The binding site on the DUF6869 domain-containing protein from Iodobacter posed a mixed chemical problem. Its helices and loops set aromatic side chains, which favor burial, among many acidic ones, which are costly to take out of water without a polar partner. A 117-residue nanobody was varied against this surface. All structures and outcomes were computed rather than measured, so each statement about binding is a prediction from a modeled interface.

Target sequence: MNQPPVISPELISAWIKIQHAGAESEIADQLWWAWEEVFFFSQKNPEHTFAFILATLREDSSNKIMANLSAGPLEDLIENFGESMIEKIEQEAKTNPLFASLLGGVWQGSTPDEIWSRVTAAWDRRGWDGLPDE

Starting nanobody: QVQLQESGGGLVQPGGSLRLSCAASGSITDIYLMGWYRQAPGKQREPVAISASPKRIMYAEPVKGRFTISRDNAQNKVYLQMNSLKPEDTAVYYCWLRLNYPHLKSWGQGTQVTVSS

Folding the sequences together gives this model.
């Protein structure tokens, strides 16, 4: 059965709680399943990862969540699946200012230059003080 | 910037053990994730063991029960104890870390592990 990605509200809430509480917290220990699930699909399933990012951003756009979404799942999505996902990323950035801002926190890593140039054309770096360390 | 240096690789017989070490240096404040990836010839790089905390560790299925990751946060080191090694574990092993906000992600240069008789 092939269905669109379904991102449970419980997963989103649990992941957000981990980010605010910190990796050494008892909350992070109790919610380990959520961390593992997000890590697992971010390595293998670009559509699920994209849906998770958008749903999480709608729930919590505080600085910590923005930083951790951009540095984690979004950067991994672009680095691992940029060729297949770049058009969706561009389209979302045009209609979702929070997502365009989220893109501003992504680093190039191993992303091919062709894809990277499209990411930087789509992003909104206003409000980020973490310029790349070159 | 964070720099990673691996050590402990080498040639070992099947069933043997190795302990990989990775030292992080530079501007290290708050490590979010540390771990190990590997890349065998002709294959994609894959995660082996990732640690978010002493209790939150993910192991790739082929290594569960044989490999143990540990961290020394005081010295900014991560280790991979590899027991019961098999020829299929032959690969270049990379240390990897990710800091919290502001995020930084860093890779080591890799250390070769060869398991053969």
């Amino acid at each position: 059965m092939n269905q669109p990605p379904v991102i449970s509200p419980e997963l989103i809430s649990a992941w957000i709680k981990i980010q605010h509480a910190g990796a050494e917290s008892e909350i992070a220990d109790q919610l380990w399943w959520a961390w593992e699930e997000v890590f697992f699909f971010s390595q293998k399933n670009p559509e699920h990862t994209f849906a998770f990012i958008l749903a999480t951003l709608r729930e919590d756009s505080s600085n910590k969540i923005m930083a951790n979404l951009s540095a984690g799942p979004l950067e991994d999505l672009i680095e691992n699946f940029g060729e297949s996902m770049i058009e969706k990323i561009e389209q979302e950035a045009k209609t979702n200012p929070l997502f365009a801002s989220l893109l501003g926190g992504v680093w190039q890593g191993s992303t091919p230059d062709e894809i990277w140039s499209r990411v930087t054309a789509a992003w909104d770096r206003r409000g980020w003080d973490g310029l790349p360390d070159e | 910037q964070v720099q990673l240096q691996e050590s402990g690789g080498g040639l070992v017989q099947p069933g043997g053990s190795l302990r990989l070490s990775c030292a992080a240096s530079g501007s290290i404040t708050d490590i979010y994730l540390m771990g190990w990836y590997r890349q065998a010839p002709g294959k994609q790089r894959e995660p082996v063991a990732i640690s978010a905390s002493p209790k939150r560790i993910m192991y790739a299925e082929p290594v569960k029960g044989r490999f143990t990751i540990s961290r020394d946060n005081a010295q900014n080191k991560v280790y991979l104890q590899m027991n019961s090694l098999k020829p299929e574990d032959t690969a270049v092993y990379y240390c990897w870390l990710r800091l919290n906000y502001p995020h930084l992600k860093s890779w080591g240069q890799g250390t070769q592990v060869t398991v053969s008789s």

Residues were numbered sequentially along each chain, not by an antibody scheme. Initially, the binder's CDR1 and CDR2 loops met the target around Trp32, Trp35 and Phe39, while CDR3 reached target Trp107 and the acidic cluster of Glu75, Asp76 and Glu79. Each variant was built from, and compared with, the best design so far.

The first variant combined Tyr32Arg in CDR1 with Arg98Lys and His103Tyr in CDR3. Tyr32 had touched target Ala23 and hydrogen-bonded to Trp35, Arg98 had formed a salt bridge with target Asp76, and His103 had rested against target Ala71 and Trp107. The variant ranked worse and was dropped. It could not be placed reliably on the target, and no single swap could be blamed.

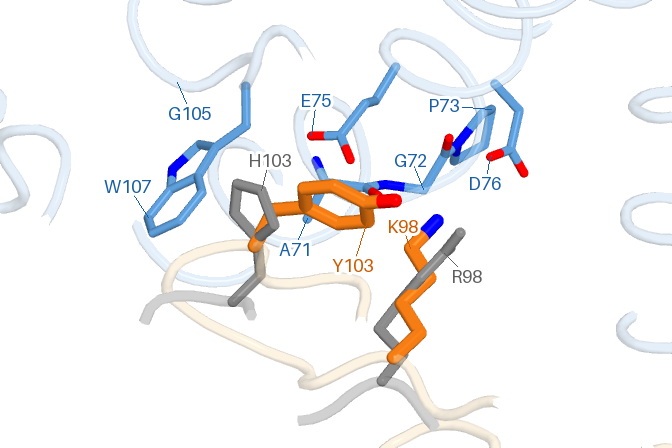
His103Tyr and Arg98Lys are laid onto the earlier pose near target Ala71, Glu75, Asp76 and Trp107, with old side chains gray, new ones orange and target residues blue. These views use one predicted model apiece and draw its polar contacts as dashes; only those that persist from model to model count as bonds in the text.

Tyr101Leu replaced a CDR3 ring that had leaned on target Ala67. Predicted affinity was essentially unchanged, and tyrosine stayed. The leucine found no lasting partner, and binder Leu104 left target Trp107, suggesting that neither lost contact contributed much.

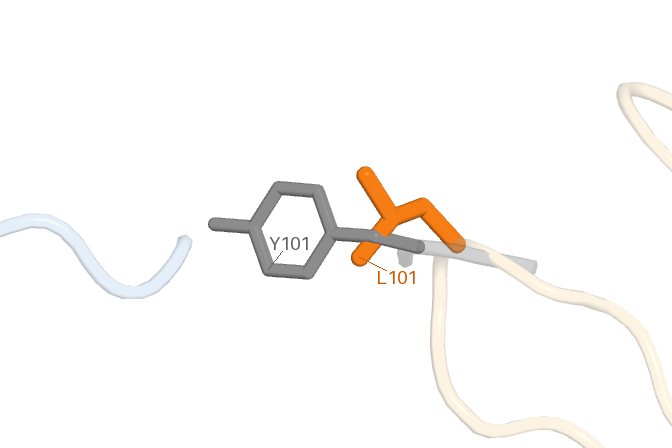
Tyr101Leu is shown with the old binder laid onto the new pose and no target residue near enough to draw.

Lys105Asp reversed the charge of a CDR3 residue that had formed salt bridges with target Glu75, Asp76 and Glu79. The variant ranked about the same and was not kept. The aspartate made no stable contact, and the binder shifted. Its Trp96 met target Phe39 and its His103 engaged target Glu75 and the Ala71 backbone, while its Tyr101 and Leu104 lost their contacts. This rearrangement may have offset the missing salt bridges.

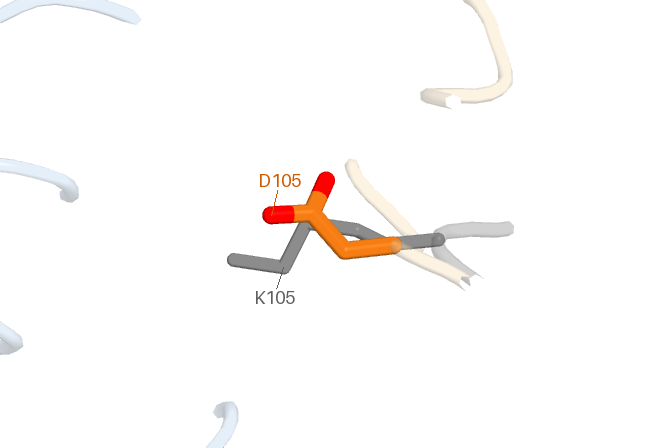
Lys105Asp is shown with the old binder overlaid on the new pose and no target residue within drawing range.

Arg56Lys in CDR2 was paired with Asn100Arg in CDR3. Arg56 had hydrogen-bonded to the backbone of target Ala23 and lain against Ala23, Ala28 and Trp32, whereas Asn100 had no consistent partner. The pair was predicted to boost binding, and both swaps were carried forward. Lys56 kept the hydrogen bond and added a salt bridge to target Asp29, while Arg100 remained unengaged. In the binder's framework, Tyr37 gained a hydrogen bond to target Gln43 and Pro47 met target Phe40 and Gln43, although binder Tyr101 and Leu104 lost contacts. The new charge pair and framework contacts plausibly helped, but neither swap was tested alone.

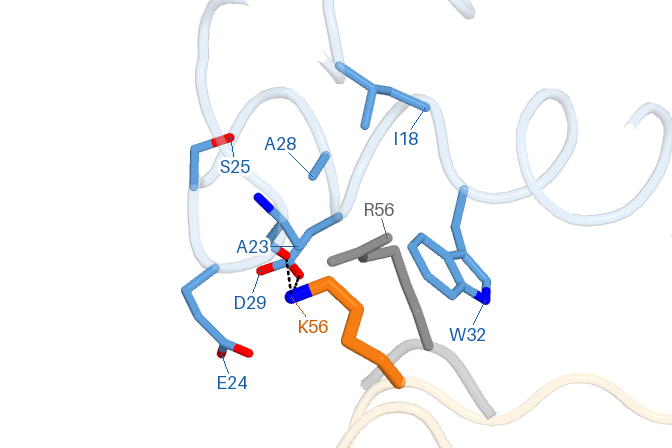
Arg56Lys is shown among target residues including Ala23, Ala28, Asp29 and Trp32.

Met58Ala shortened a CDR2 side chain that had touched target Glu36, Phe39 and Phe40. Predicted affinity increased, making this the best design so far. Alanine still reached Glu36 and Phe40, and the backbone of binder Ile57 gained a hydrogen bond to target Trp32. Binder Trp96 and Pro102 lost touch with target Phe39 and Trp107, respectively. The smaller side chain probably let the CDR2 backbone settle closer to the target helix.

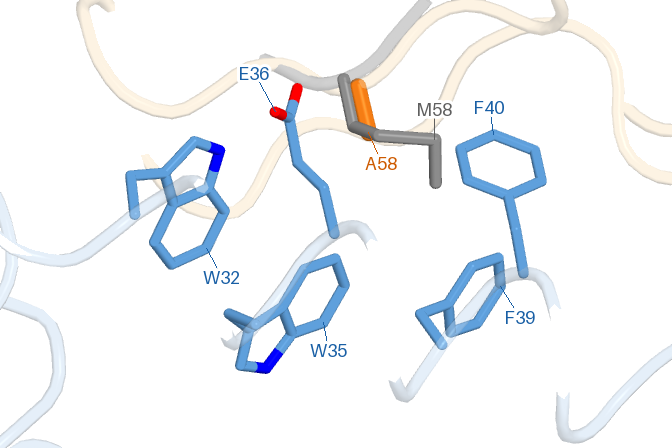
Met58Ala is shown beside target Trp32, Trp35, Glu36, Phe39 and Phe40.

Leu33Pro altered the CDR1 residue that had rested on target Trp35. This variant ranked far worse and was discarded. No dependable pose emerged. Proline restricts the backbone and lacks leucine's reach, so it may have both distorted the loop and uncovered the tryptophan.

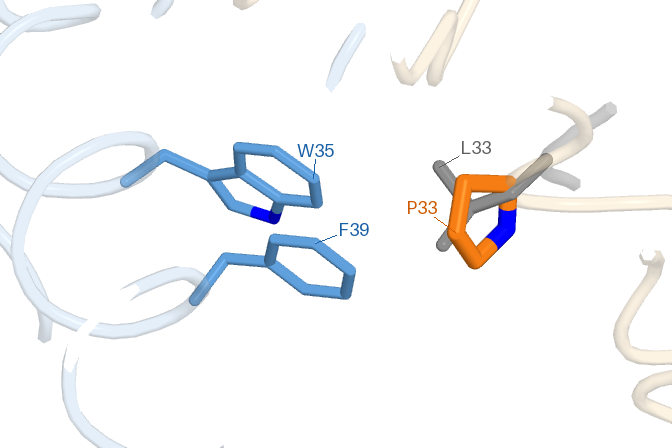
Leu33Pro is shown with target Trp35 and Phe39.

Arg100His and Lys105Arg were made together in CDR3. Arg100 had by now grazed target Ala23 and Glu24, and Lys105 had paired with target Glu75, Asp76 and Glu79. Predicted affinity decreased, so neither swap was retained. His100 had no regular partner, and Arg105 kept the bridges to Asp76 and Glu79 but not Glu75. Binder Pro102 regained target Trp107. Removing a positive charge near an acidic surface may have mattered, but the two swaps could not be separated.

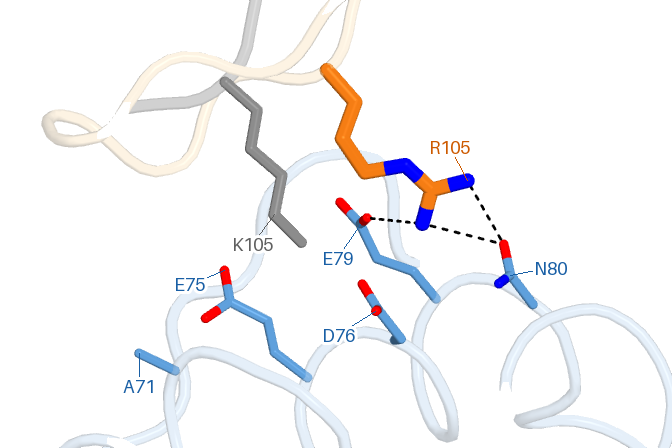
Lys105Arg is shown near target Glu75, Asp76 and Glu79.

Arg98Tyr and Lys105Tyr exchanged two CDR3 charges for aromatic rings. Arg98 had bridged to target Asp76, and Lys105 to the whole acidic cluster. The combination was predicted to diminish binding sharply and was set aside. Its placement on the target was uncertain. Losing both charges likely left the carboxylates facing bulky rings that could not neutralize them.

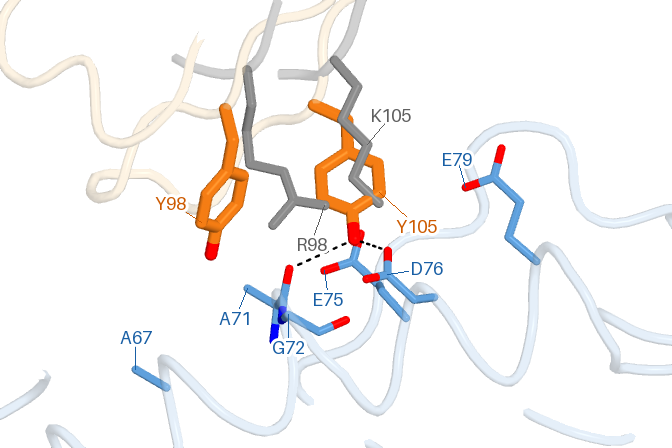
Arg98Tyr and Lys105Tyr are shown near target Ala71, Glu75, Asp76 and Glu79.

Ile57Leu changed a CDR2 residue whose backbone had hydrogen-bonded to target Trp32. The variant ranked better and became the best design so far. That bond persisted, and the backbone of binder Tyr59 gained another to target Glu36. Moving the side-chain branch farther from the main chain may have helped this strand align with the target helix.

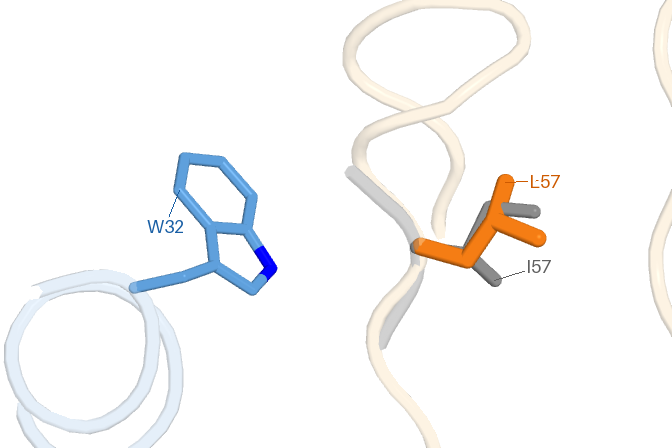
Ile57Leu is shown next to target Trp32.

Lys105Asn put a neutral amide in place of the lysine that had bridged to target Glu75, Asp76 and Glu79. Predicted affinity held about level, and lysine was retained. Asn105 hydrogen-bonded to Glu79, binder Trp96 regained target Phe39, and binder Arg98 lost a hydrogen bond to the target's Ala71 backbone. As with aspartate, the positive charge here appeared dispensable when the replacement was small and polar.

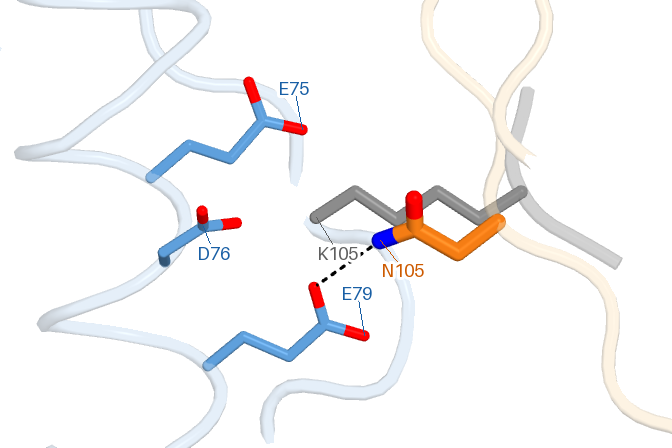
Lys105Asn is shown facing target Glu75, Asp76 and Glu79.

Another variant joined Leu33Asp in CDR1 with Ile50Leu and Leu57Val in CDR2. The old residues had contacted target Trp35, Phe39 and Trp32, respectively. Predicted affinity decreased greatly, and all three swaps were dropped. Asp33 only brushed Trp35 and Val57 only brushed Trp32, while Leu50 touched both Trp35 and Phe39. Binder Tyr37 gained packing against target Gln43, but binder Tyr59 and Lys64 lost their bonds to target Glu36, and binder Ala60 left target Phe40. A carboxylate beside a tryptophan and renewed branching near the backbone at position 57 were both plausible causes.

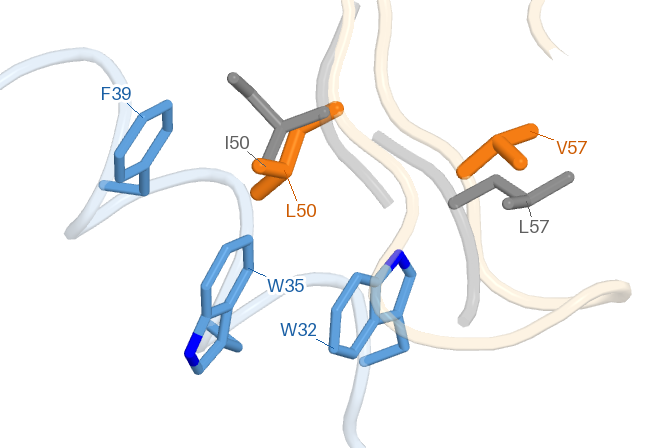
Ile50Leu and Leu57Val are shown with target Trp32, Trp35 and Phe39.

Ile50Trp enlarged the CDR2 side chain that had sat against target Phe39. It ranked far worse, and isoleucine remained. The modeled complex had no reliable arrangement, possibly because the indole was too large for the space beside the target's rings.

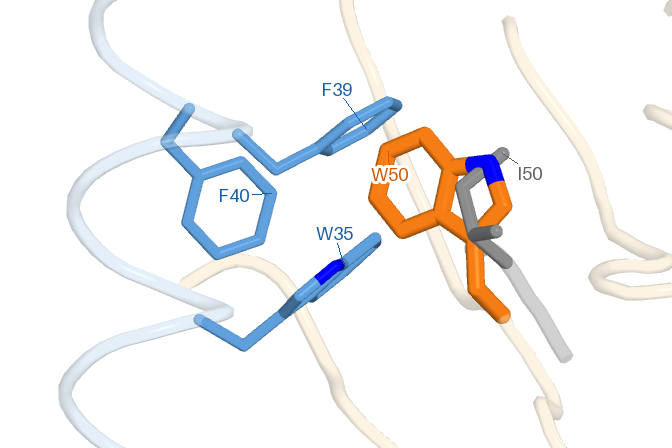
Ile50Trp is shown beside target Trp35, Phe39 and Phe40.

Lys105Phe placed a nonpolar ring where lysine had paired with the target's acidic cluster. The swap was predicted to diminish binding and was not adopted. Phe105 lay against target Glu75 and Glu79, with the salt bridges gone. Since aspartate and asparagine had been tolerated, the penalty probably came more from covering carboxylates with a hydrophobic group than from losing the charge.

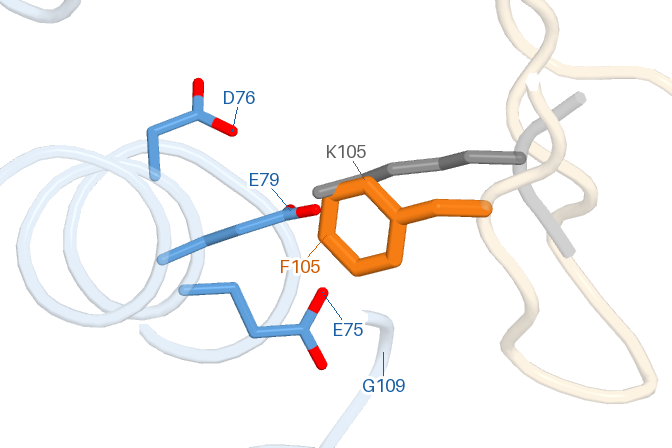
Lys105Phe is shown with target Glu75, Asp76, Glu79 and Gly109.

Tyr59Arg replaced the CDR2 residue whose backbone had bonded to target Glu36. The design ranked worse, so tyrosine stayed. Arg59 made only glancing contact with target Glu36 and Phe40, and the hydrogen bond disappeared. The added charge formed no salt bridge, apparently leaving that loss uncompensated.

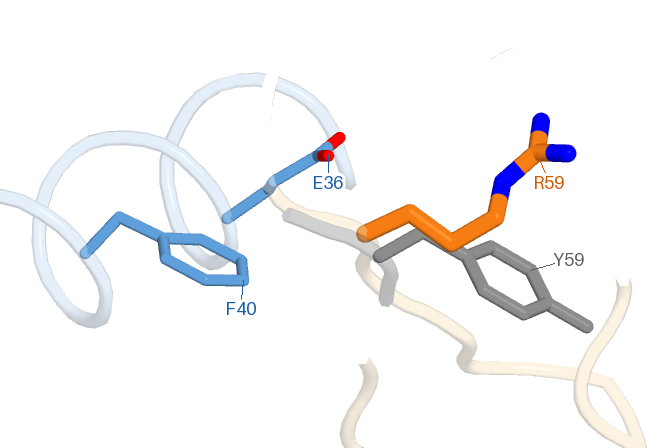
Tyr59Arg is shown near target Glu36 and Phe40.

His103Leu changed a CDR3 residue that had touched target Ala71 and Trp107 and hydrogen-bonded to Glu75. Predicted affinity decreased, and the swap was rejected. Leucine kept only the Ala71 contact. Binder Leu104 reached target Trp107, but binder Tyr59 lost its bond to target Glu36. Position 103 seemed to need a polar group as well as packing surface.

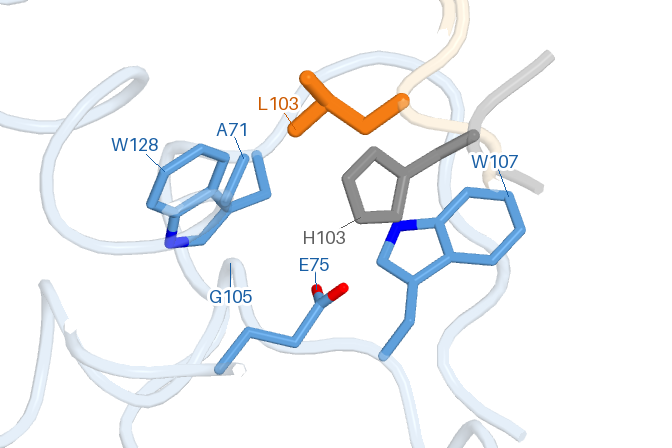
His103Leu is shown among target Ala71, Glu75, Gly105, Trp107 and Trp128.

Thr29Ser, Lys55Arg and His103Arg altered one residue in each CDR. In the best design so far, Thr29 and Lys55 had no persistent contacts, while His103 met target Ala71, Glu75 and Trp107. The variant ranked better, and all three swaps were kept. Ser29 and Arg55 remained unengaged. Arg103 preserved the packing, formed a salt bridge with target Glu75 and hydrogen-bonded to the backbone of target Gly105. Binder Lys105 gave up Glu75, and binder Trp96 returned to target Phe39. The contacts suggested a contribution from Arg103, although no variant isolated it.

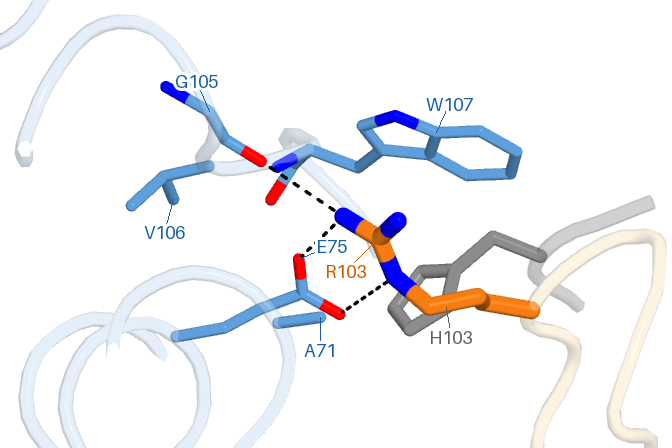
His103Arg is shown with target Ala71, Glu75, Gly105, Val106 and Trp107.

That variant was the best overall, ranking far better than the starting nanobody with a confidently predicted interface. It carried Thr29Ser, Lys55Arg, Arg56Lys, Ile57Leu, Met58Ala, Asn100Arg and His103Arg.

Final sequence: QVQLQESGGGLVQPGGSLRLSCAASGSISDIYLMGWYRQAPGKQREPVAISASPRKLAYAEPVKGRFTISRDNAQNKVYLQMNSLKPEDTAVYYCWLRLRYPRLKSWGQGTQVTVSS

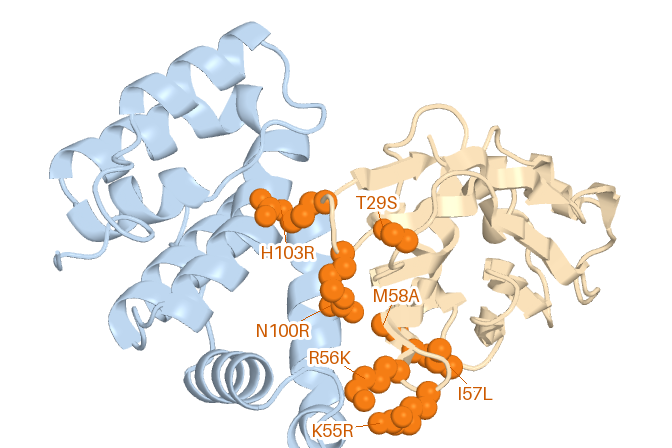
The whole final complex is shown with the target pale blue, the binder pale orange and side chains that differ from the start as orange spheres.

Against the target's aromatic patch, the predictions favored medium-sized aliphatic side chains, with binder Leu33 on target Trp35 and binder Ile50 on target Phe39. Along CDR2 they favored Lys56 paired with target Asp29, followed by Leu57, a small Ala58 and Tyr59, a stretch whose backbone bonded to target Trp32 and Glu36. Binder framework residues, including Tyr37, Glu46, Pro47 and Lys64, extended this surface but were never varied.

At the acidic cluster, the predictions favored binder Arg98 on target Asp76 and binder Arg103, long enough to pack against target Trp107 while pairing with Glu75. Binder position 105 accepted lysine or a small polar residue but fared worse with an aromatic ring. Other binder changes to avoid were proline at 33, tryptophan at 50, arginine at 59 and leucine at 103. Aspartate at 33, valine at 57 and replacements of Arg98 were also suspect, though they were tested only in combinations.